User: The target is a host attachment family protein from Pseudorhodoplanes sp.

Target sequence: MSSKPVKIEQGEWVVVCDGSKALFLQNAGDAKFPNLQTREVMEQEVPATSEIGTDKPGRSYSSVGAGRSAVEQTDFHTQQEEEFLRSIMAKLDAAAQAGKMKSIIMVAPPRAIGVLRQHYTHALKQAVREEIQKDYVKMPVYEIEKHLAAA

Starting minibinder: MSLEEKFRFYDARFLYYLRWLEENPDEGSPEYEKYMAAADRAYSNAGQYRYKIYRAEEEMEAQQ

Computed backbone of the complex, before any changes:
């Protein structure tokens, strides 16, 4: 729990994610005058199934509002989210081992942080200096920067 | 264009896009997403020039 502003060092990375999207931001300014630049965006593939399943004939949903089909769909979403979070960590591990990301602030909602913690490598334990349990990934970058500076 | 003029140009664009977003809060629409991306780009550009101005001012203060 952070009750004070997060200082973002020059060149430091701020990785903001949830189970479906990740923003890879780098501070092109310094700790006194931060300037977060979006270097990469990762998004979970949006399955065409949701569009196909809602608009296409022949799709049969016999369960209405309940049943084992709803539980199975929840399991698929959870697995997809966890796989996405794992892919983020694999990317970060490669970047940390290559020396391209030496210092990282992780920003993600509590459940996502719990999943990410299962995949810390030695390199990432050295590179990640702070975890912020906030759901900021849907914000524009100017608001993310503001929230990190404001506490 | 001077650094200050570049900053003001992008800051004005950022404020324009921000006002539009506040007046048009249809957050799922393609147009809203387009303006949000434009606002982020303008903010990022303005910030680059604001940082350069800050560094130039620090350099002048360090010269005696």
């Amino acid at each position: 729990m952070s009750s004070k502003p997060v200082k973002i060092e020059q060149g430091e990375w701020v990785v903001v994610c949830d189970g479906s999207k990740a923003l890879f931001l780098q501070n092109a300014g310094d700790a006194k005058f931060p300037n977060l630049q979006t270097r990469e965006v990762m998004e979970q593939e949006v399955p065409a199934t949701s569009e196909i399943g809602t608009d296409k004939p022949g799709r049969s949903y016999s369960s209405v509002g309940a049943g084992r089909s709803a539980v199975e769909q929840t399991d698929f979403h959870t697995q997809q989210e966890e796989e996405f979070l794992r892919s983020i960590m694999a990317k970060l591990d490669a970047a940390a081992q290559a020396g391209k990301m030496k210092s990282i602030i992780m920003v993600a909602p509590p459940r996502a942080i719990g999943v990410l913690r299962q995949h810390y490598t030695h390199a990432l334990k050295q590179a990640v200096r702070e975890e912020i349990q906030k759901d900021y990934v849907k914000m524009p970058v100017y608001e993310i920067e503001k929230h990190l500076a404001a506490a | 264009m001077s650094l200050e003029e570049k900053f003001r140009f992008y800051d004005a664009r950022f404020l324009y896009y921000l006002r539009w977003l506040e007046e048009n809060p249809d957050e799922g629409s393609p147009e809203y997403e387009k303006y949000m991306a434009a606002a982020d780009r303008a903010y990022s550009n303005a910030g680059q020039y604001r940082y350069k101005i800050y560094r130039a001012e620090e350099e002048m203060e360090a010269q005696q």

Advisor: All structures and outcomes here are computed predictions, untested by experiment.

User: The first trial is p.Glu58Asp, in the binder's second helix, where Glu58 has no steady target contact. What happens to binding?

Advisor: Predicted binding stays put. Asp58 also lacks steady contact, which probably makes the shortening harmless, although binder Ser44 loses a hydrogen bond to target Gln37. The starting design remains the template, our running best.

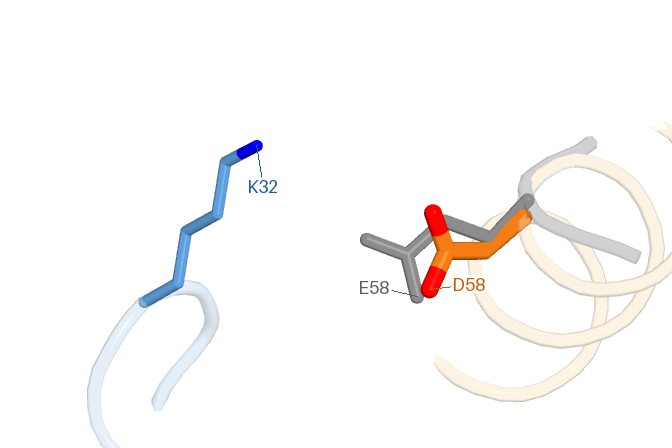
Binder p.Glu58Asp near target Lys32, with old side chains gray, new ones orange and target residues blue. The close-ups each come from a single predicted structure, whose polar contacts are dashed; the text goes by what most predictions agree on, which may be fewer bonds.

User: Binder Gly47 only grazes target Asn35. Does p.Gly47Tyr tighten or loosen binding?

Advisor: It loosens it, by the look of the prediction. No reliable pose emerges, perhaps because a ring cannot fit where glycine sits.

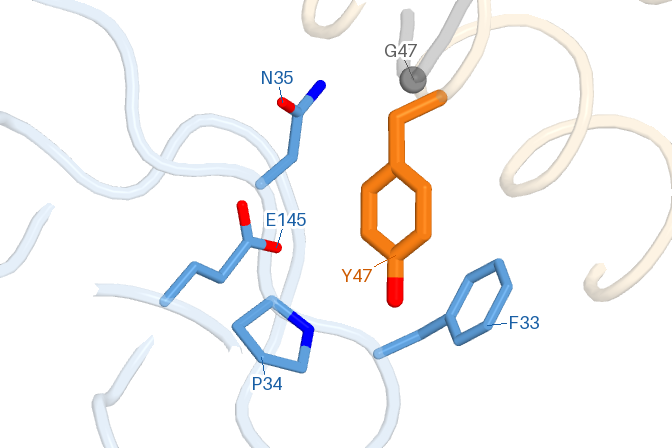
Mutation p.Gly47Tyr with target Phe33, Pro34, Asn35 and Glu145.

User: Next, p.Gly47Tyr comes with p.Phe14Tyr and p.Tyr54Lys. Phe14, in the first helix, rests on target Tyr142, and Tyr54 on target Lys32 and Phe33. True or false: this binds less well than the template.

Advisor: True, as modelled, and the placement is uncertain. Tyr47 alone already hurts, so the other mutations cannot be judged.

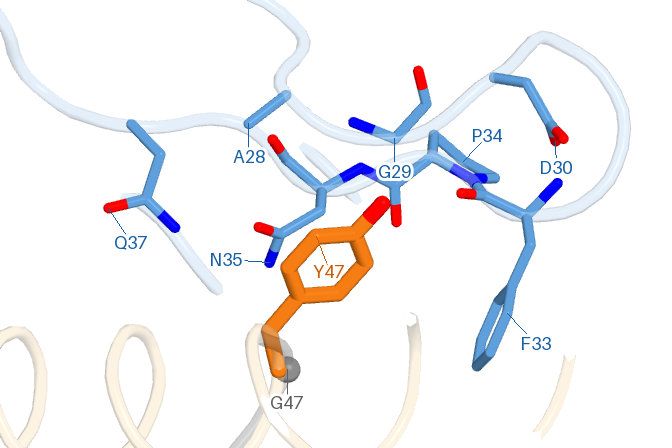
Mutation p.Gly47Tyr, overlaid on the template's pose, near target Phe33, Asn35 and Gln37.

User: How would p.Met36Phe, p.Asp40Asn and p.Tyr43His fare together? Met36 touches target Pro140. Asp40 touches Pro140 and Val141, hydrogen-bonding to the latter's backbone. Tyr43 lies against target Tyr142 and Glu145, hydrogen-bonding to the glutamate.

Advisor: Likely worse than the template, with no dependable pose predicted. Disturbed hydrogen bonds may be responsible, but no mutation can be singled out.

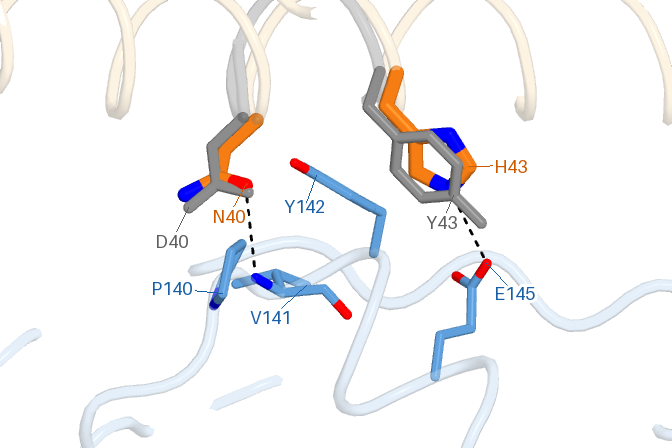
Mutations p.Asp40Asn and p.Tyr43His with target Pro140, Val141, Tyr142 and Glu145.

User: What is the effect of p.Tyr43Lys, replacing that ring beside target Tyr142 and Glu145?

Advisor: Negative, in the prediction, with no clear docking. Lysine could complement the glutamate's charge, but that apparently cannot replace tyrosine's ring and hydroxyl.

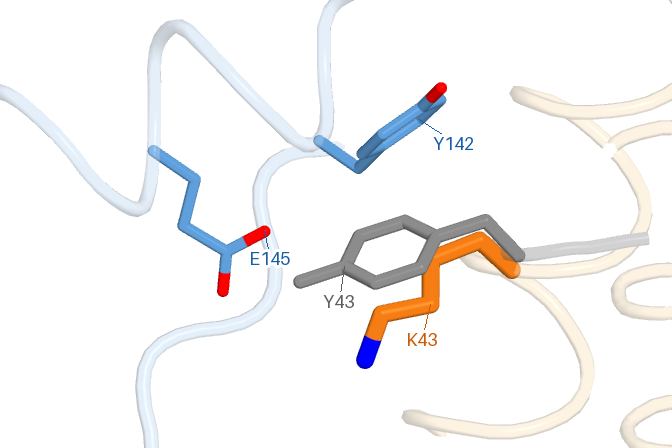
Mutation p.Tyr43Lys with target Tyr142 and Glu145.

User: Take p.Asp40Ser, p.Ser44His and p.Arg50Phe. Asp40 holds the target's Val141 backbone, Ser44 hydrogen-bonds to target Gln37, and Arg50 brushes target Phe33. What happens?

Advisor: Predicted binding decreases, and the binder finds no convincing position. Serine may be too short to stand in for Asp40, though any of the three could be responsible.

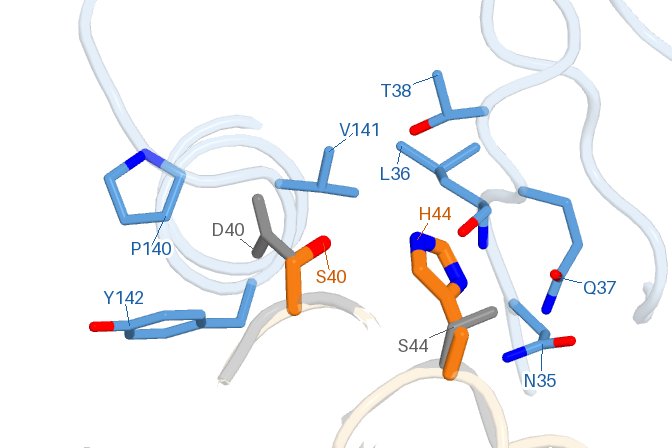
Mutations p.Asp40Ser and p.Ser44His, overlaid on the template's pose, near target Gln37 and Val141.

User: Binder Tyr51 lies against the target loop at Gly29 and Asp30. Is binding tighter or looser with p.Tyr51Arg?

Advisor: Looser, the prediction suggests, with the pose unresolved. This loop may suit a flat ring better than a flexible positive chain, despite Asp30's charge.

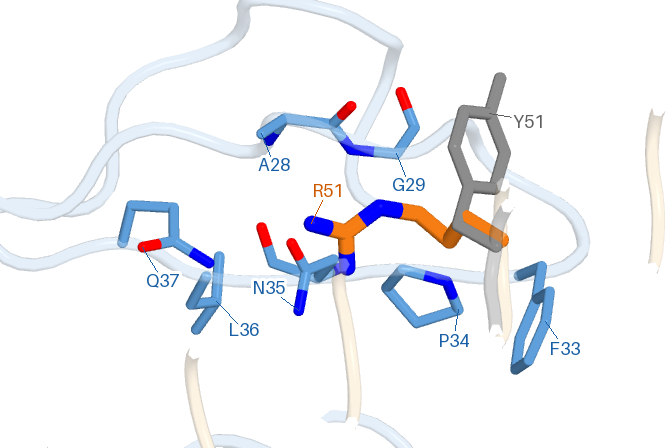
Mutation p.Tyr51Arg, overlaid on the template's pose, near target Gly29, Phe33 and Asn35.

User: Leu18, in the binder's first helix, touches target Tyr142. True or false: p.Leu18Arg weakens binding.

Advisor: False; predicted binding is far better, and this becomes the template. Arg18 still meets Tyr142, and binder Ala39 now does too. Arginine's positive, flat tip can interact favorably with aromatic rings, a possible reason, though the contacts alone don't explain so large a gain.

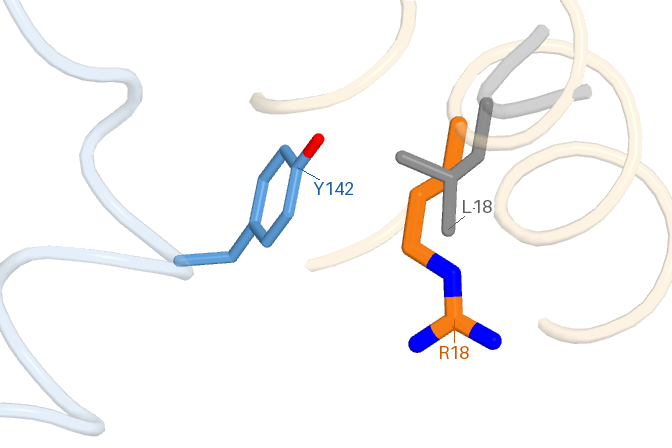
Mutation p.Leu18Arg with target Tyr142.

User: Were the binder to carry p.Ala39Leu, enlarging that alanine against target Tyr142, how would it fare?

Advisor: Far better, by prediction, so Leu39 joins Arg18 in the template. It reaches target Pro140 as well as Tyr142, probably filling a hydrophobic gap. Binder Tyr43 gains contact with target Val141, and Ser44 trades a hydrogen bond to Gln37 for bonds to Asn35 and Leu36. Asp40 gives up one to Tyr142's backbone.

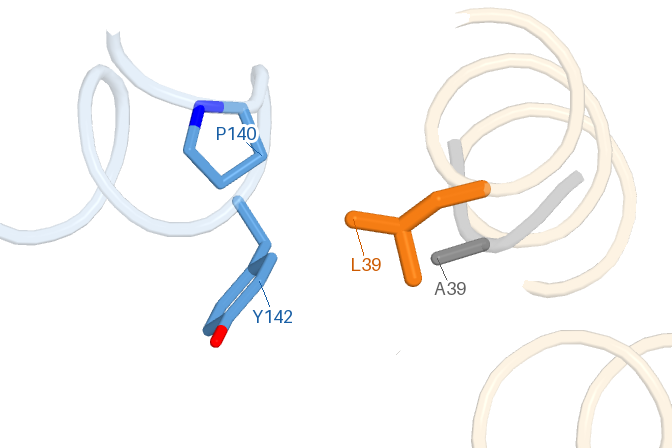
Mutation p.Ala39Leu with target Pro140 and Tyr142.

User: Binder Tyr54 now rests on target Phe33. What does p.Tyr54Arg do?

Advisor: Negative, as computed. Arg54 keeps that contact and binder Glu58 forms a salt bridge with target Lys32, but Ser44's backbone bond to target Asn35 disappears. Tyrosine may simply fit Phe33 better here.

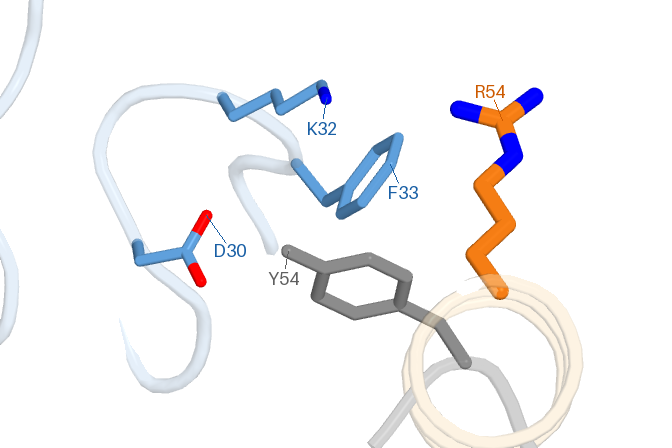
Mutation p.Tyr54Arg with target Asp30, Lys32 and Phe33.

User: Binder Ser44 touches target Gln37 and hydrogen-bonds with Asn35, Leu36 and Gln37. What happens with p.Ser44Glu?

Advisor: Predicted binding stays about level, so the template stands. Glu44 keeps the bonds made through its backbone, drops Leu36, and hydrogen-bonds to target Thr38's backbone and side chain. The exchange seems to break even.

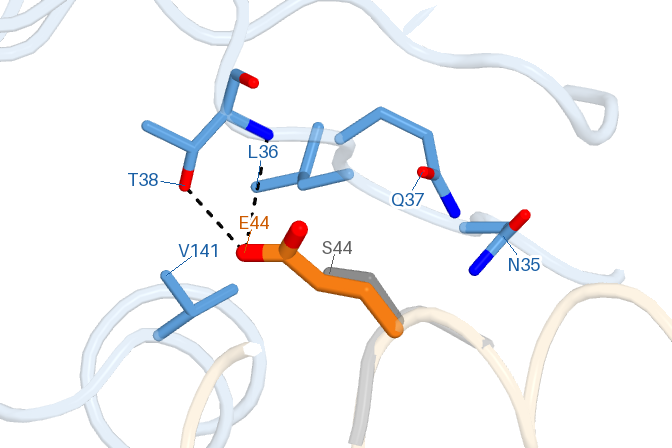
Mutation p.Ser44Glu with target Asn35, Leu36, Gln37 and Thr38.

User: Binder Tyr43 contacts target Val141, Tyr142 and Glu145, with a hydrogen bond to the last. Does p.Tyr43Phe tighten or loosen binding?

Advisor: It loosens it greatly in the model. Phe43 retains the packing but cannot hydrogen-bond to Glu145, and Ser44's backbone bond to target Asn35 also goes. Since only a hydroxyl is removed, that group looks crucial.

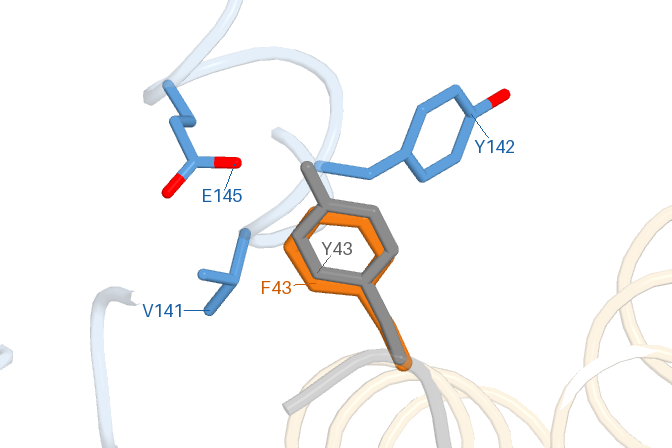
Mutation p.Tyr43Phe with target Val141, Tyr142 and Glu145.

User: Binder Asp40 touches target Val141 and hydrogen-bonds to its backbone. True or false: p.Asp40Lys binds less well than the template.

Advisor: True; it is predicted to bind far less well, without a trustworthy pose. Aspartate probably accepts a hydrogen bond from the backbone NH, which lysine's longer, positive side chain cannot do.

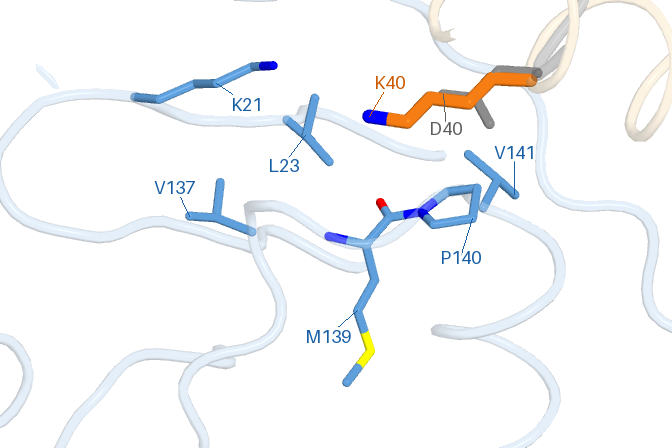
Mutation p.Asp40Lys, overlaid on the template's pose, near target Met139, Pro140 and Val141.

User: How would p.Phe14Tyr, p.Asp40Trp and p.Tyr51Ser fare? Phe14 meets target Tyr142 and Asp40 meets Val141, while Tyr51 covers target Gly29, Asp30 and Phe33 and hydrogen-bonds to Asp30.

Advisor: Likely far worse, with no settled arrangement predicted. Replacing either Asp40 or Tyr51 alone hurts in earlier trials, so both are suspects, and Tyr14's effect remains unknown.

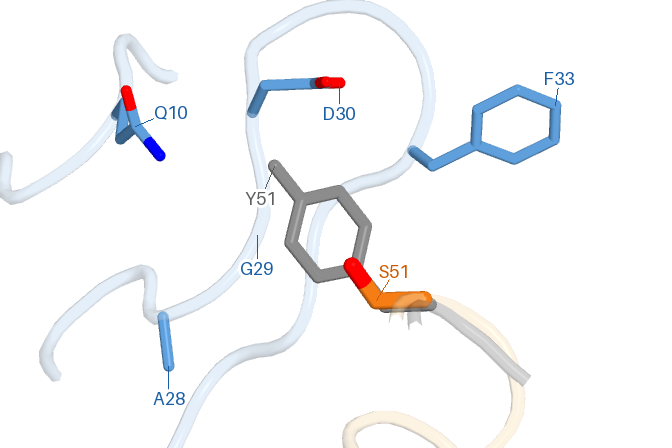
Mutation p.Tyr51Ser, overlaid on the template's pose, near target Gly29, Asp30 and Phe33.

User: What is the effect of p.Tyr54Glu, replacing the ring on target Phe33?

Advisor: Negative, according to the model. Glu54 still touches Phe33, and binder Glu58 again pairs with target Lys32. Both charges do worse at position 54 on this template, suggesting that the lost ring matters more than charge.

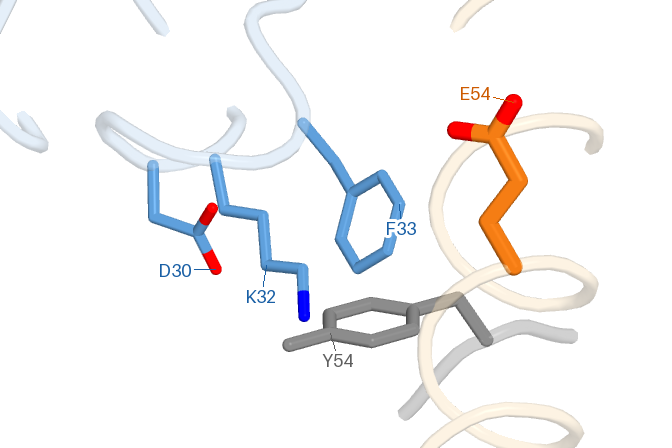
Mutation p.Tyr54Glu with target Asp30, Lys32 and Phe33.

User: Consider p.Phe14His, p.Arg18Tyr and p.Tyr43Arg. All three original residues touch target Tyr142, and Tyr43 also meets Val141 and bonds to Glu145. What happens?

Advisor: Predicted binding falls sharply, and no credible pose remains. Losing Tyr43 might suffice, but the mutations' separate effects are hidden.

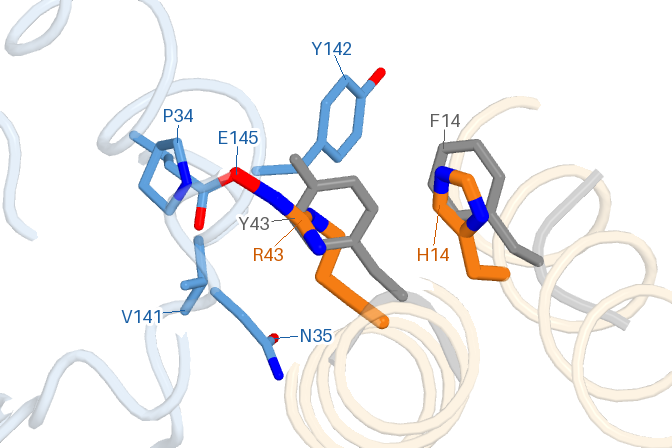
Mutations p.Tyr43Arg and p.Phe14His with target Val141, Tyr142 and Glu145.

User: Now combine p.Met36Phe, p.Ser44Glu and p.Tyr54Arg. Met36 touches target Pro140, Ser44 bonds along Asn35 to Gln37, and Tyr54 rests on Phe33. Tighter or looser?

Advisor: Tighter, by the look of the prediction, and all three enter the template. Phe36 spans target Met139 and Pro140. Glu44 bonds to Gln37 and Thr38 and touches Val141, while Arg54 stays on Phe33. Binder Arg55 also reaches Phe33 and forms a salt bridge with target Asp30, as Glu58 does with Lys32. Alone, Glu44 is neutral and Arg54 unfavorable, so the gain may come from Phe36's broader packing or from the combination.

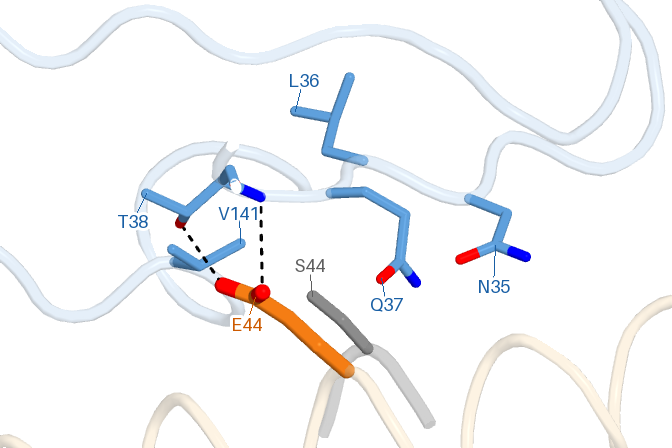
Mutation p.Ser44Glu with target Gln37, Thr38 and Val141.

User: Binder Arg54 lies on target Phe33. True or false: p.Arg54Gln weakens binding.

Advisor: False; it is expected to bind about as well, and the template keeps Arg54. Gln54 also touches Phe33, so the positive charge seems dispensable.

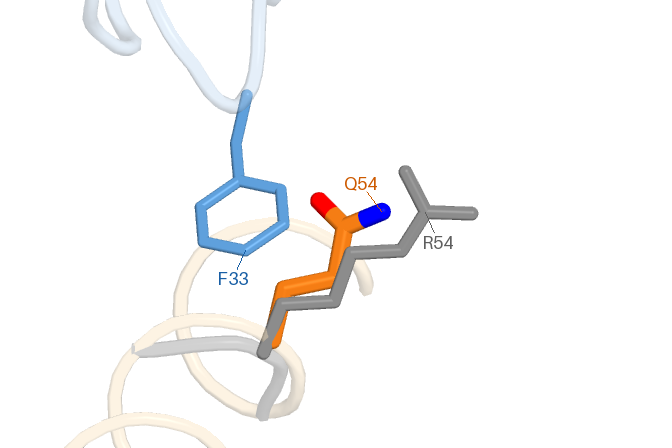
Mutation p.Arg54Gln with target Phe33.

User: Which design is best overall, and what does this target want?

Advisor: The best carries p.Leu18Arg, p.Met36Phe, p.Ala39Leu, p.Ser44Glu and p.Tyr54Arg. It has a confidently modelled interface and is predicted to bind far better than the start.

Its sequence: MSLEEKFRFYDARFLYYRRWLEENPDEGSPEYEKYFAALDRAYENAGQYRYKIRRAEEEMEAQQ

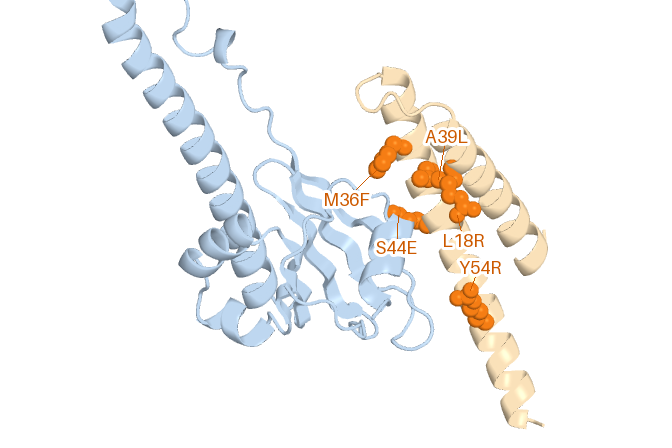
The final complex, with the target pale blue, the binder pale orange and mutated side chains as orange spheres.

The predictions favor close packing around the target's Met139 to Tyr142 stretch. Binder Arg18 and Leu39 bring the largest gains, with Phe14 also against Tyr142 and Phe36 over Met139 and Pro140. Beside them, the target seems to want a short hydrogen-bond acceptor, Asp40, at Val141's backbone, and Tyr43, hydroxyl included, at Glu145. Position 44 takes serine or glutamate along the strand at Gln37.

At the target's Gly29 to Phe33 loop, the predictions favor binder Tyr51, with Arg55 and Glu58 opposite Asp30 and Lys32, although Glu58's salt bridge also appears in poorer designs. Position 54 depends on context: tyrosine beats arginine and glutamate earlier, while arginine and glutamine serve equally in the final design.

The predictions argue against a bulky ring at Gly47, removing Tyr43's hydroxyl, and putting long positive side chains in place of Asp40, Tyr43 or Tyr51.